# Editing a minibinder against a Clostridium acetyltransferase

The surface this binder covers is an exposed β-strand and the helix beside it, on an acetyltransferase (GNAT) domain-containing protein from Clostridium. The strand offers backbone hydrogen bonds, while the helix presents a mix of hydrophobic and polar side chains. All structures and binding effects described here are computed, and none has been measured in a laboratory.

Target sequence: MLSHKGTEAINADRLLLRRFELSDAYDMFKNWANDSEVTKFLSWKPHSSIEVTKEILEKWGNEYNNNIYNWAIELKEIGEVIGSICIVKLDEKNYSCEIGYCTSRIYWGKGIMSESLKAVIDYLFLK

Starting binder, 85 residues: DDEYDAYVRKRREEFEERFGDPDDIKVYFYESGDRAYDIVIFFYGDEAIIIAQPFGHARVRVAYVPEDDVEEKLEELLAEMEAEQ

The two are predicted to dock like this:
């Protein structure tokens, strides 16, 4: 049985998973949201300007009141947001979910995805 | 096949580092039609965590199930992922 709701901060080894804030717009835009090599694996187009990114972050900020699961991935070493991880679909009864994620290309192959997945899985199913 | 074995070994090592002390880890590269899926299964006692991902996609299916249900749940997840494509 799941014992928590929504996006709460999760402290992992190298990463802090936390709610997005409007001030994350620059990091998000710079690090992955306008990068077509990252977005080609996603269901949305590269952001054409930082204003698009800001609009998305405002929308997400309003959605946290509805217990969404949508984390910024902050790399603690440098204090930058380098990606995102979210729950697209959650089946609480059957202990299953669909998770969406992406990270800056610079950090591919460095275990960021697996660390993020572990943190979210622990948060959802093992607490 | 040497590429498959190397891929499986790399994925196993990555997840073993992060997922603590599982009793066993199984890693598959499953193919069906024109689709391929990365599957990692962690076993903890009589329970398991299934992580399944379509190759080349940024979405992952996760399920926490009793060990005896792993095969049935994996088939269900694969069917769902195939139907969404």
């Amino acid at each position: 049985m799941l014992s928590h709701k929504g996006t709460e901060a999760i402290n992992a080894d190298r990463l802090l998973l936390r709610r997005f804030e409007l001030s994350d717009a620059y990091d998000m835009f710079k690090n992955w949201a306008n990068d077509s090599e990252v977005t080609k694996f996603l269901s949305w187009k590269p952001h054409s300007s930082i204003e698009v990114t800001k609009e998305i972050l405002e929308k997400w900020g309003n959605e946290y009141n509805n217990n969404i699961y949508n984390w910024a991935i902050e790399l603690k070493e440098i204090g930058e947001v380098i990606g995102s991880i979210c729950i697209v679909k959650l089946d609480e009864k059957n202990y299953s979910c669909e998770i969406g994620y992406c990270t800056s290309r610079i950090y591919w192959g460095k275990g960021i995805m697996s660390e993020s997945l572990k943190a979210v899985i622990d948060y959802l199913f093992l607490k | 096949d040497d590429e498959y074995d190397a891929y499986v070994r790399k994925r196993r090592e990555e997840f073993e580092e992060r997922f603590g002390d599982p009793d066993d880890i199984k890693v598959y590269f499953y193919e069906s039609g024109d689709r391929a899926y990365d599957i990692v299964i962690f076993f903890y006692g009589d329970e398991a965590i299934i992580i399944a991902q379509p190759f080349g996609h940024a979405r992952v299916r996760v399920a926490y199930v009793p060990e005896d249900d792993v095969e049935e749940k994996l088939e269900e997840l694969l069917a769902e992922m195939e139907a969404e494509q």

The binder's fourth strand pairs with the target's strand, and its first helix lies against the target's helix. Each mutant is made from, and compared with, the best design so far.

## Lysine in place of Arg61

Binder Arg61, on the pairing strand, rests against target Glu98 and forms a salt bridge with it. With lysine there, predicted affinity is about the same. Lysine keeps the bridge but loses the close packing, so charge may be enough in this design. Arginine stays.

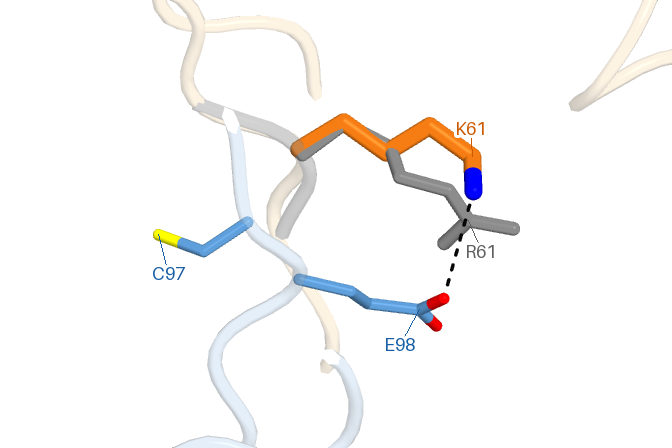
Lysine (orange) in place of binder Arg61 (gray), with target Cys97 and Glu98 (blue). The close-ups each come from a single predicted structure, whose polar contacts are dashed; the text counts only contacts that most of the models share.

## Glutamate in place of Arg18, arginine in place of Gly56, threonine in place of Ala63

Arg18, in the binder's first helix, contacts target Ser114 and forms salt bridges with Asp13 and Glu115, but lies near the like-charged Arg14. Binder Gly56 grazes target Phe41, and binder Ala63 grazes target Tyr95 and Ser96.

This mutant is inferior by the score and is set aside. Glu18 loses the bridges, Thr63 meets target Ser96, and Arg56 gains nothing. An acid beside target Glu115 may be unfavorable, though no edit can be singled out.

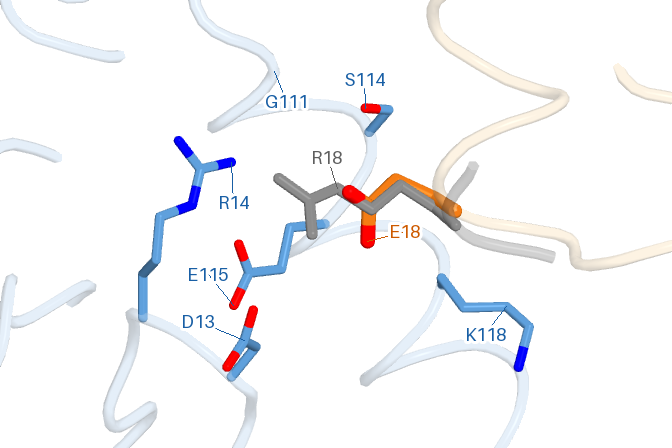
Glutamate in place of binder Arg18, with target Asp13, Arg14, Ser114, Glu115 and Lys118.

## Serine in place of Ala58

Ala58, in the binder loop leading into the pairing strand, makes a backbone hydrogen bond with target Tyr101. The mutant is about as likely to bind, by the model, so alanine stays. Serine keeps that bond, and its hydroxyl finds no steady partner on the target.

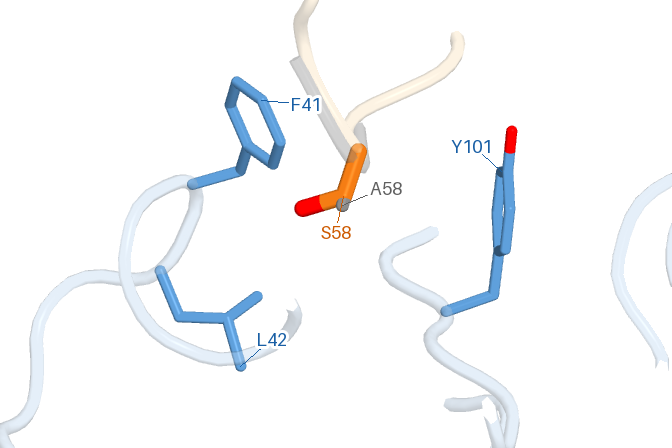
Serine in place of binder Ala58, with target Phe41, Leu42 and Tyr101.

## Serine in place of Arg18

This edit removes the binder arginine that bridges to target Asp13 and Glu115 while sitting near Arg14. Predicted affinity is higher, and Ser18 is carried forward.

Serine hydrogen-bonds to target Ser114 and the backbone of Glu115, and binder Glu14 gains a backbone hydrogen bond involving target Ser114. These close bonds, with relief from charge repulsion, probably outweigh the lost salt bridges, which are often worth little when exposed to water.

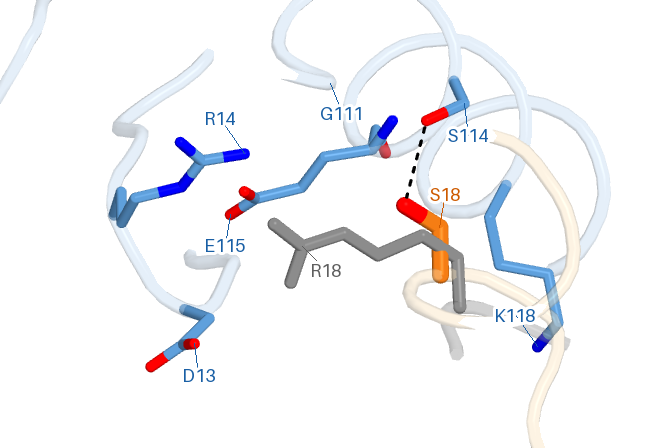
Serine in place of binder Arg18, with target Asp13, Arg14, Ser114 and Glu115.

## Leucine in place of Tyr64

Binder Tyr64 pairs its backbone with target Tyr95 and lies against Tyr95, Phe125 and Leu126. The score rates the two designs about equal, and tyrosine stays. Leucine retains the backbone bond and reaches Phe125 and Leu126, suggesting that an aromatic ring is dispensable here.

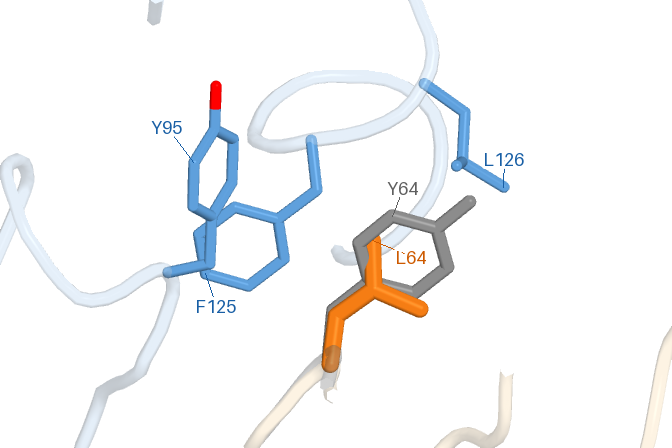
Leucine in place of binder Tyr64, with target Tyr95, Phe125 and Leu126.

## Lysine in place of Arg61, alongside Ser18

In the Ser18 design, binder Arg61 still lies against target Glu98 in a salt bridge. Lysine leaves predicted affinity essentially unchanged and is not adopted. The bridge survives, although the packing against Glu98 goes.

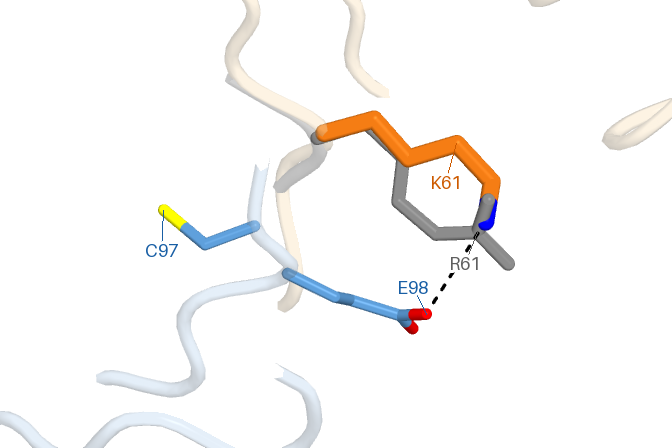
Lysine in place of binder Arg61, with target Cys97 and Glu98.

## Phenylalanine in place of Asp38

Asp38, on the binder's second strand, has no lasting contact with the target. The mutant is more likely to bind, by the model, and becomes the best design so far.

Phe38 makes no steady contact either, but the first helix does more: binder Lys10 hydrogen-bonds to the backbone of target Gly109, and binder Glu14 settles against target Gly111. Phenylalanine suits strands better than aspartate and may steady the fold, an indirect effect that the contacts cannot confirm.

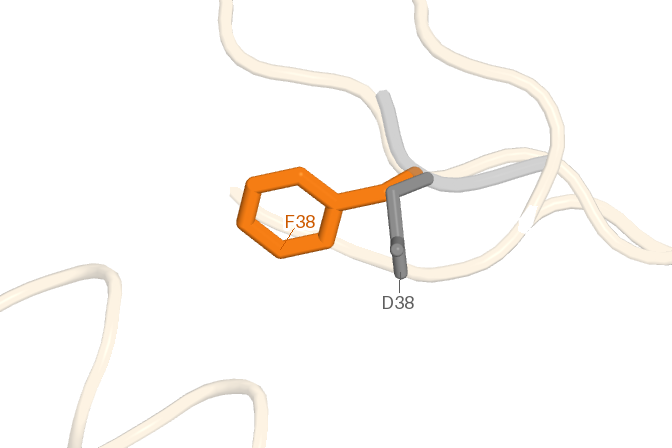
Phenylalanine in place of binder Asp38, with no target residue near enough to draw.

## Arginine in place of Lys10, proline in place of Val60, glutamine in place of Glu82

Binder Lys10 bonds to target Gly109, and binder Glu82 sits clear of the target. Val60, midway along the pairing strand, shares a backbone hydrogen bond with target Ile99 and touches Tyr101.

Predicted affinity is lower, and the edits are dropped. None of the new residues holds a steady contact. Proline lacks a backbone NH and disrupts strand pairing, making it the likeliest cause, though the lost Gly109 contact may contribute.

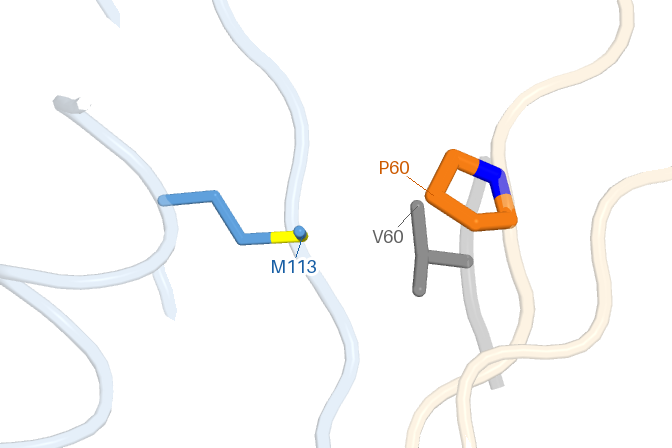
Proline in place of binder Val60, with the old binder laid onto the new pose and target Met113 drawn.

## Lysine in place of Glu13, asparagine in place of Ala58, leucine in place of Tyr64

Binder Glu13 does not engage the target. Ala58 now touches target Phe41 besides bonding to Tyr101, and Tyr64 covers target Tyr95, Phe125 and Leu126.

The combination is superior by the score, and all three edits are carried forward. Asn58 meets target Leu42 and adds a hydrogen bond to the backbone of Tyr101. Leu64 keeps its backbone bond and the Phe125 contact, while Lys13 stays off the interface. The added bond is a plausible source of the gain, but asparagine is never tested alone.

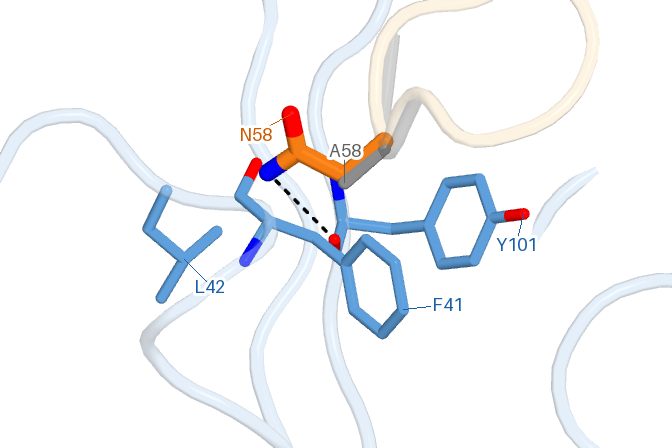
Asparagine in place of binder Ala58, with target Phe41, Leu42 and Tyr101.

## Arginine in place of Val60

Binder Val60 pairs with target Ile99 and leans on the ring of Tyr101. With arginine, the design is far less likely to bind, by the model, so valine stays.

The backbone bond holds, but Arg60 reaches toward target Met113 and Leu117, and binder Gln53 and Asn58 each lose a hydrogen bond to target Tyr101. A long, charged side chain probably fits poorly among these hydrophobic residues and unsettles its neighbors.

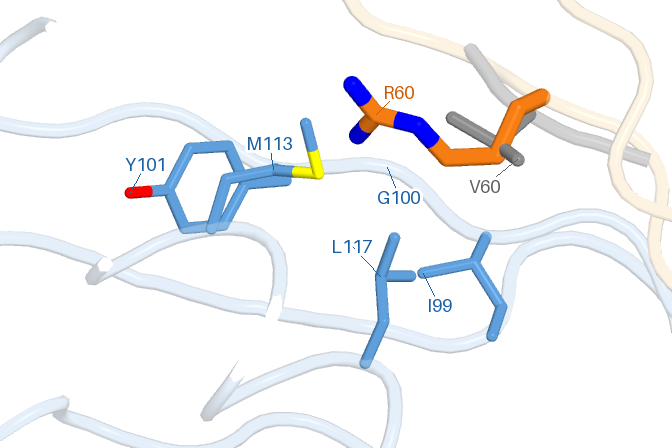
Arginine in place of binder Val60, with target Ile99, Tyr101, Met113 and Leu117.

## Tryptophan in place of Phe15, threonine in place of Ser18, leucine in place of Val62

Binder Phe15 sits against target Met113, Ser114 and Leu117, and Ser18 bonds to target Ser114 and Glu115. Val62 pairs with target Cys97 and touches Ile121.

Predicted affinity is much lower, and the mutant is discarded. Trp15 touches the same residues, Thr18 loses the Glu115 backbone bond, and Leu62 reaches target Phe125 while binder Leu64 loses it. Each edit adds bulk, so together they may crowd a snug interface.

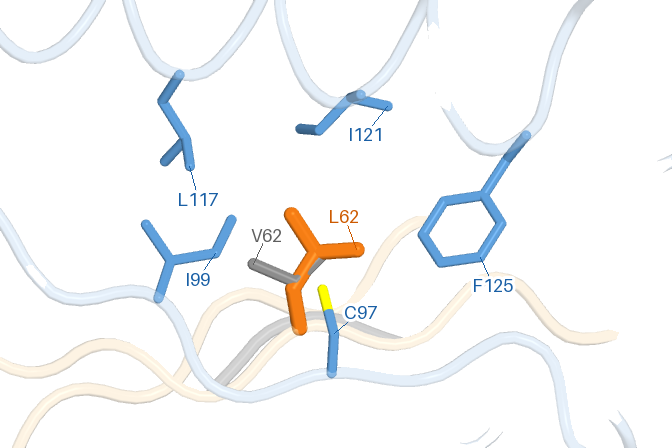
Leucine in place of binder Val62, with target Cys97, Ile99, Leu117, Ile121 and Phe125.

## Histidine in place of Arg35

Arg35, on the binder's second strand, lies off the interface. The likelihood of binding hardly moves, by the model. Histidine also makes no steady target contact, and arginine stays.

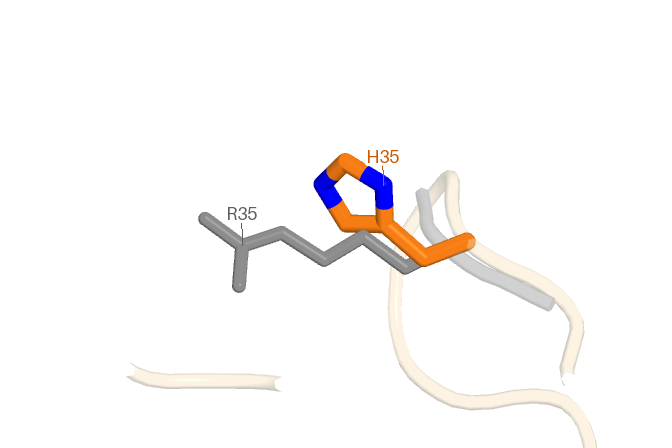
Histidine in place of binder Arg35, with no target residue near enough to draw.

## Lysine in place of Arg61, alongside Asn58 and Leu64

Binder Arg61 continues to lie along target Glu98 and pair with its charge. This time the lysine mutant is inferior by the score and is dropped. As before, the bridge remains and the packing goes. That packing may matter more in this design, but the contacts do not show why.

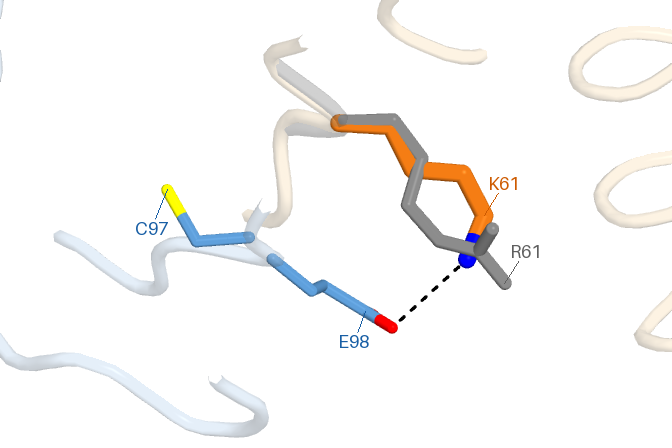
Lysine in place of binder Arg61, with target Cys97 and Glu98.

## Asparagine in place of Ser18, histidine in place of Arg61, alanine in place of Leu64

Binder Ser18 bonds to target Ser114 and Glu115, Arg61 bridges to target Glu98, and Leu64 touches target Phe125. Predicted affinity falls steeply, and none of the edits is kept.

Asn18 trades the Glu115 backbone bond for one to target Gly111. His61 forms no salt bridge, and Ala64 falls short of Phe125. The losses along the strand probably add up, though their shares are unknown.

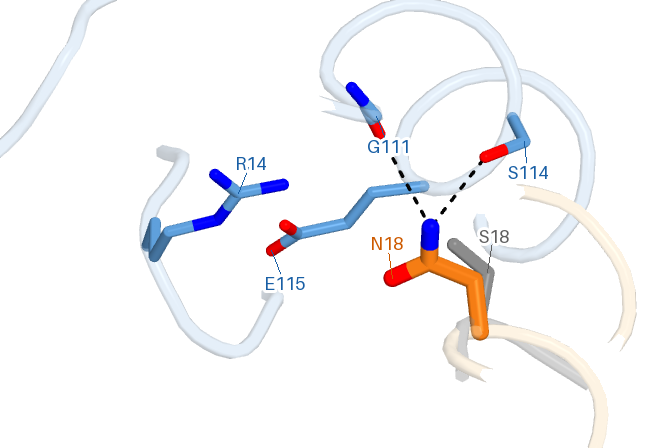
Asparagine in place of binder Ser18, with target Arg14, Gly111, Ser114 and Glu115.

## Asparagine in place of Gln85

Gln85 ends the binder chain and has no steady partner on the target. By the score, the mutant is on a par with its parent. Asparagine is likewise unengaged, and glutamine stays.

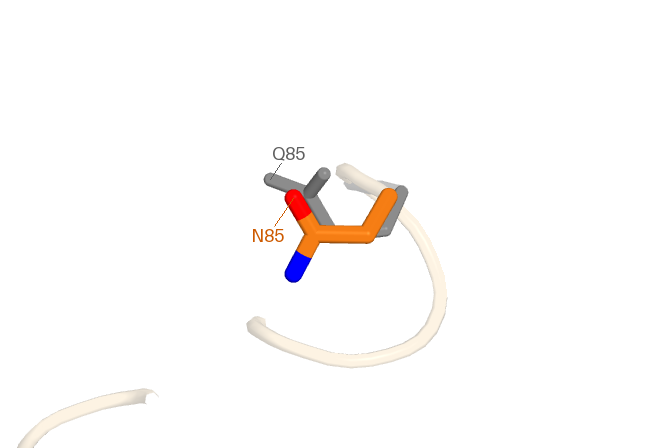
Asparagine in place of binder Gln85, with no target residue near enough to draw.

## Arginine in place of Phe29

Phe29 lies on the binder's first strand, off the interface. The mutant is less likely to bind, by the model, and is set aside. Arg29 makes no steady target contact either, so the cost may come from weaker packing within the binder.

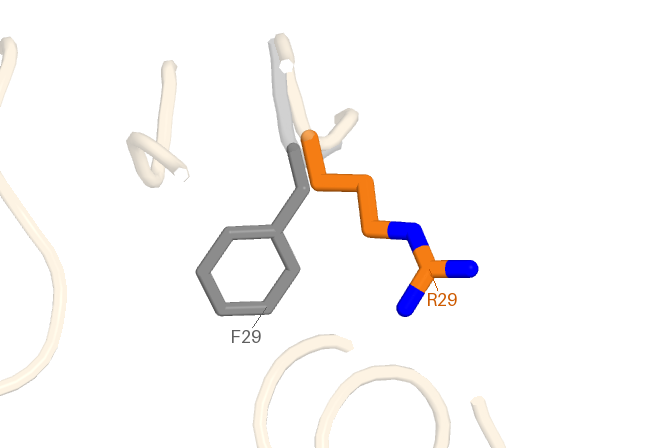
Arginine in place of binder Phe29, with no target residue near enough to draw.

## Glutamine in place of Glu47

Glu47, on the binder's third strand, forms no persistent contact with the target. Removing its charge leaves predicted affinity about level. Glutamine finds no partner either, and glutamate stays.

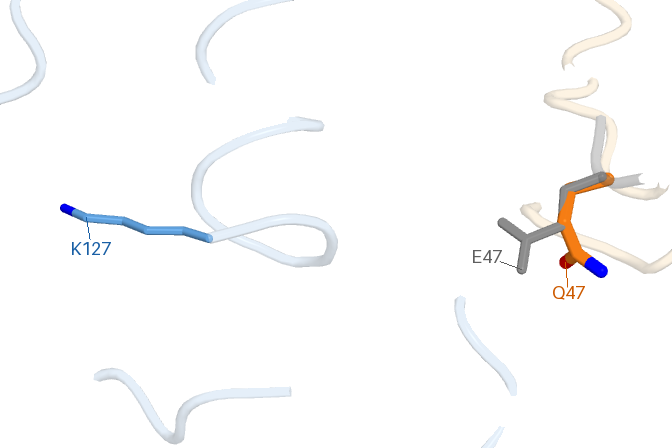
Glutamine in place of binder Glu47, with target Lys127.

## Threonine in place of Gly56

Gly56, in a binder loop, only brushes target Phe41. Predicted affinity is lower with threonine, so glycine stays. Thr56 brushes Phe41 just as lightly, and the contacts offer little explanation. The loop may need a backbone shape that glycine adopts most easily, which would also fit the earlier Arg56 mutant.

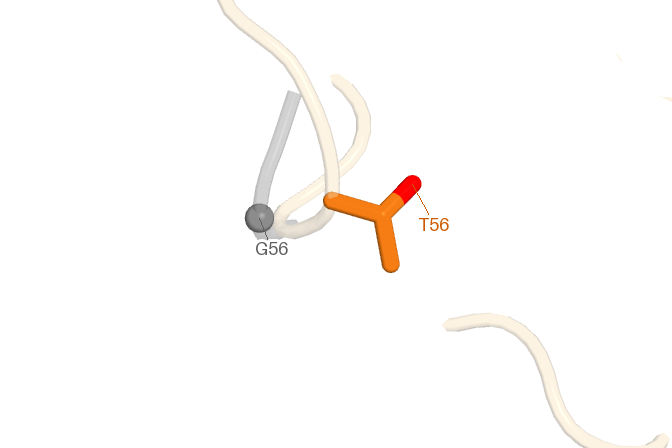
Threonine in place of binder Gly56, with no target residue near enough to draw.

## The best design

The best design overall carries Lys13, Ser18, Phe38, Asn58 and Leu64. It is far superior to the starting binder by the score, and its interface is predicted with confidence.

Final sequence: DDEYDAYVRKRRKEFEESFGDPDDIKVYFYESGDRAYFIVIFFYGDEAIIIAQPFGHNRVRVALVPEDDVEEKLEELLAEMEAEQ

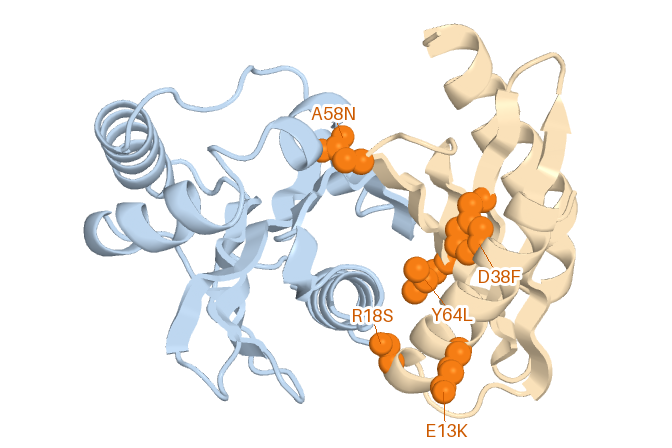
The final complex, with the target pale blue, the binder pale orange and the side chains that differ from the start as orange spheres.

## What this target wants from a binder

The predictions favor unbroken backbone pairing of binder positions 58, 60, 62 and 64 with target Tyr101, Ile99, Cys97 and Tyr95. Along this stretch, the preferred design has hydrogen-bonding asparagine at 58, compact valines at 60 and 62, and a hydrophobic residue at 64 long enough to reach target Phe125. Binder Arg59 and Arg61 answer the charge of target Glu98, and lysine is a less dependable choice at 61.

Against the target's helix, the predictions favor small, polar serine at binder position 18, bonding to target Ser114 and Glu115. Beside it, binder Phe15 and Phe19 cover target Met113, Leu117 and Ile121. Away from the interface, phenylalanines at 29 and 38 are preferred, perhaps because they support the fold.

The predictions argue against arginine at 60 and against replacing Gly56. From combined edits only, they also caution against proline in the pairing strand, added bulk at 15, 18 and 62 together, and giving up both the salt bridge at 61 and the hydrophobic contact at 64.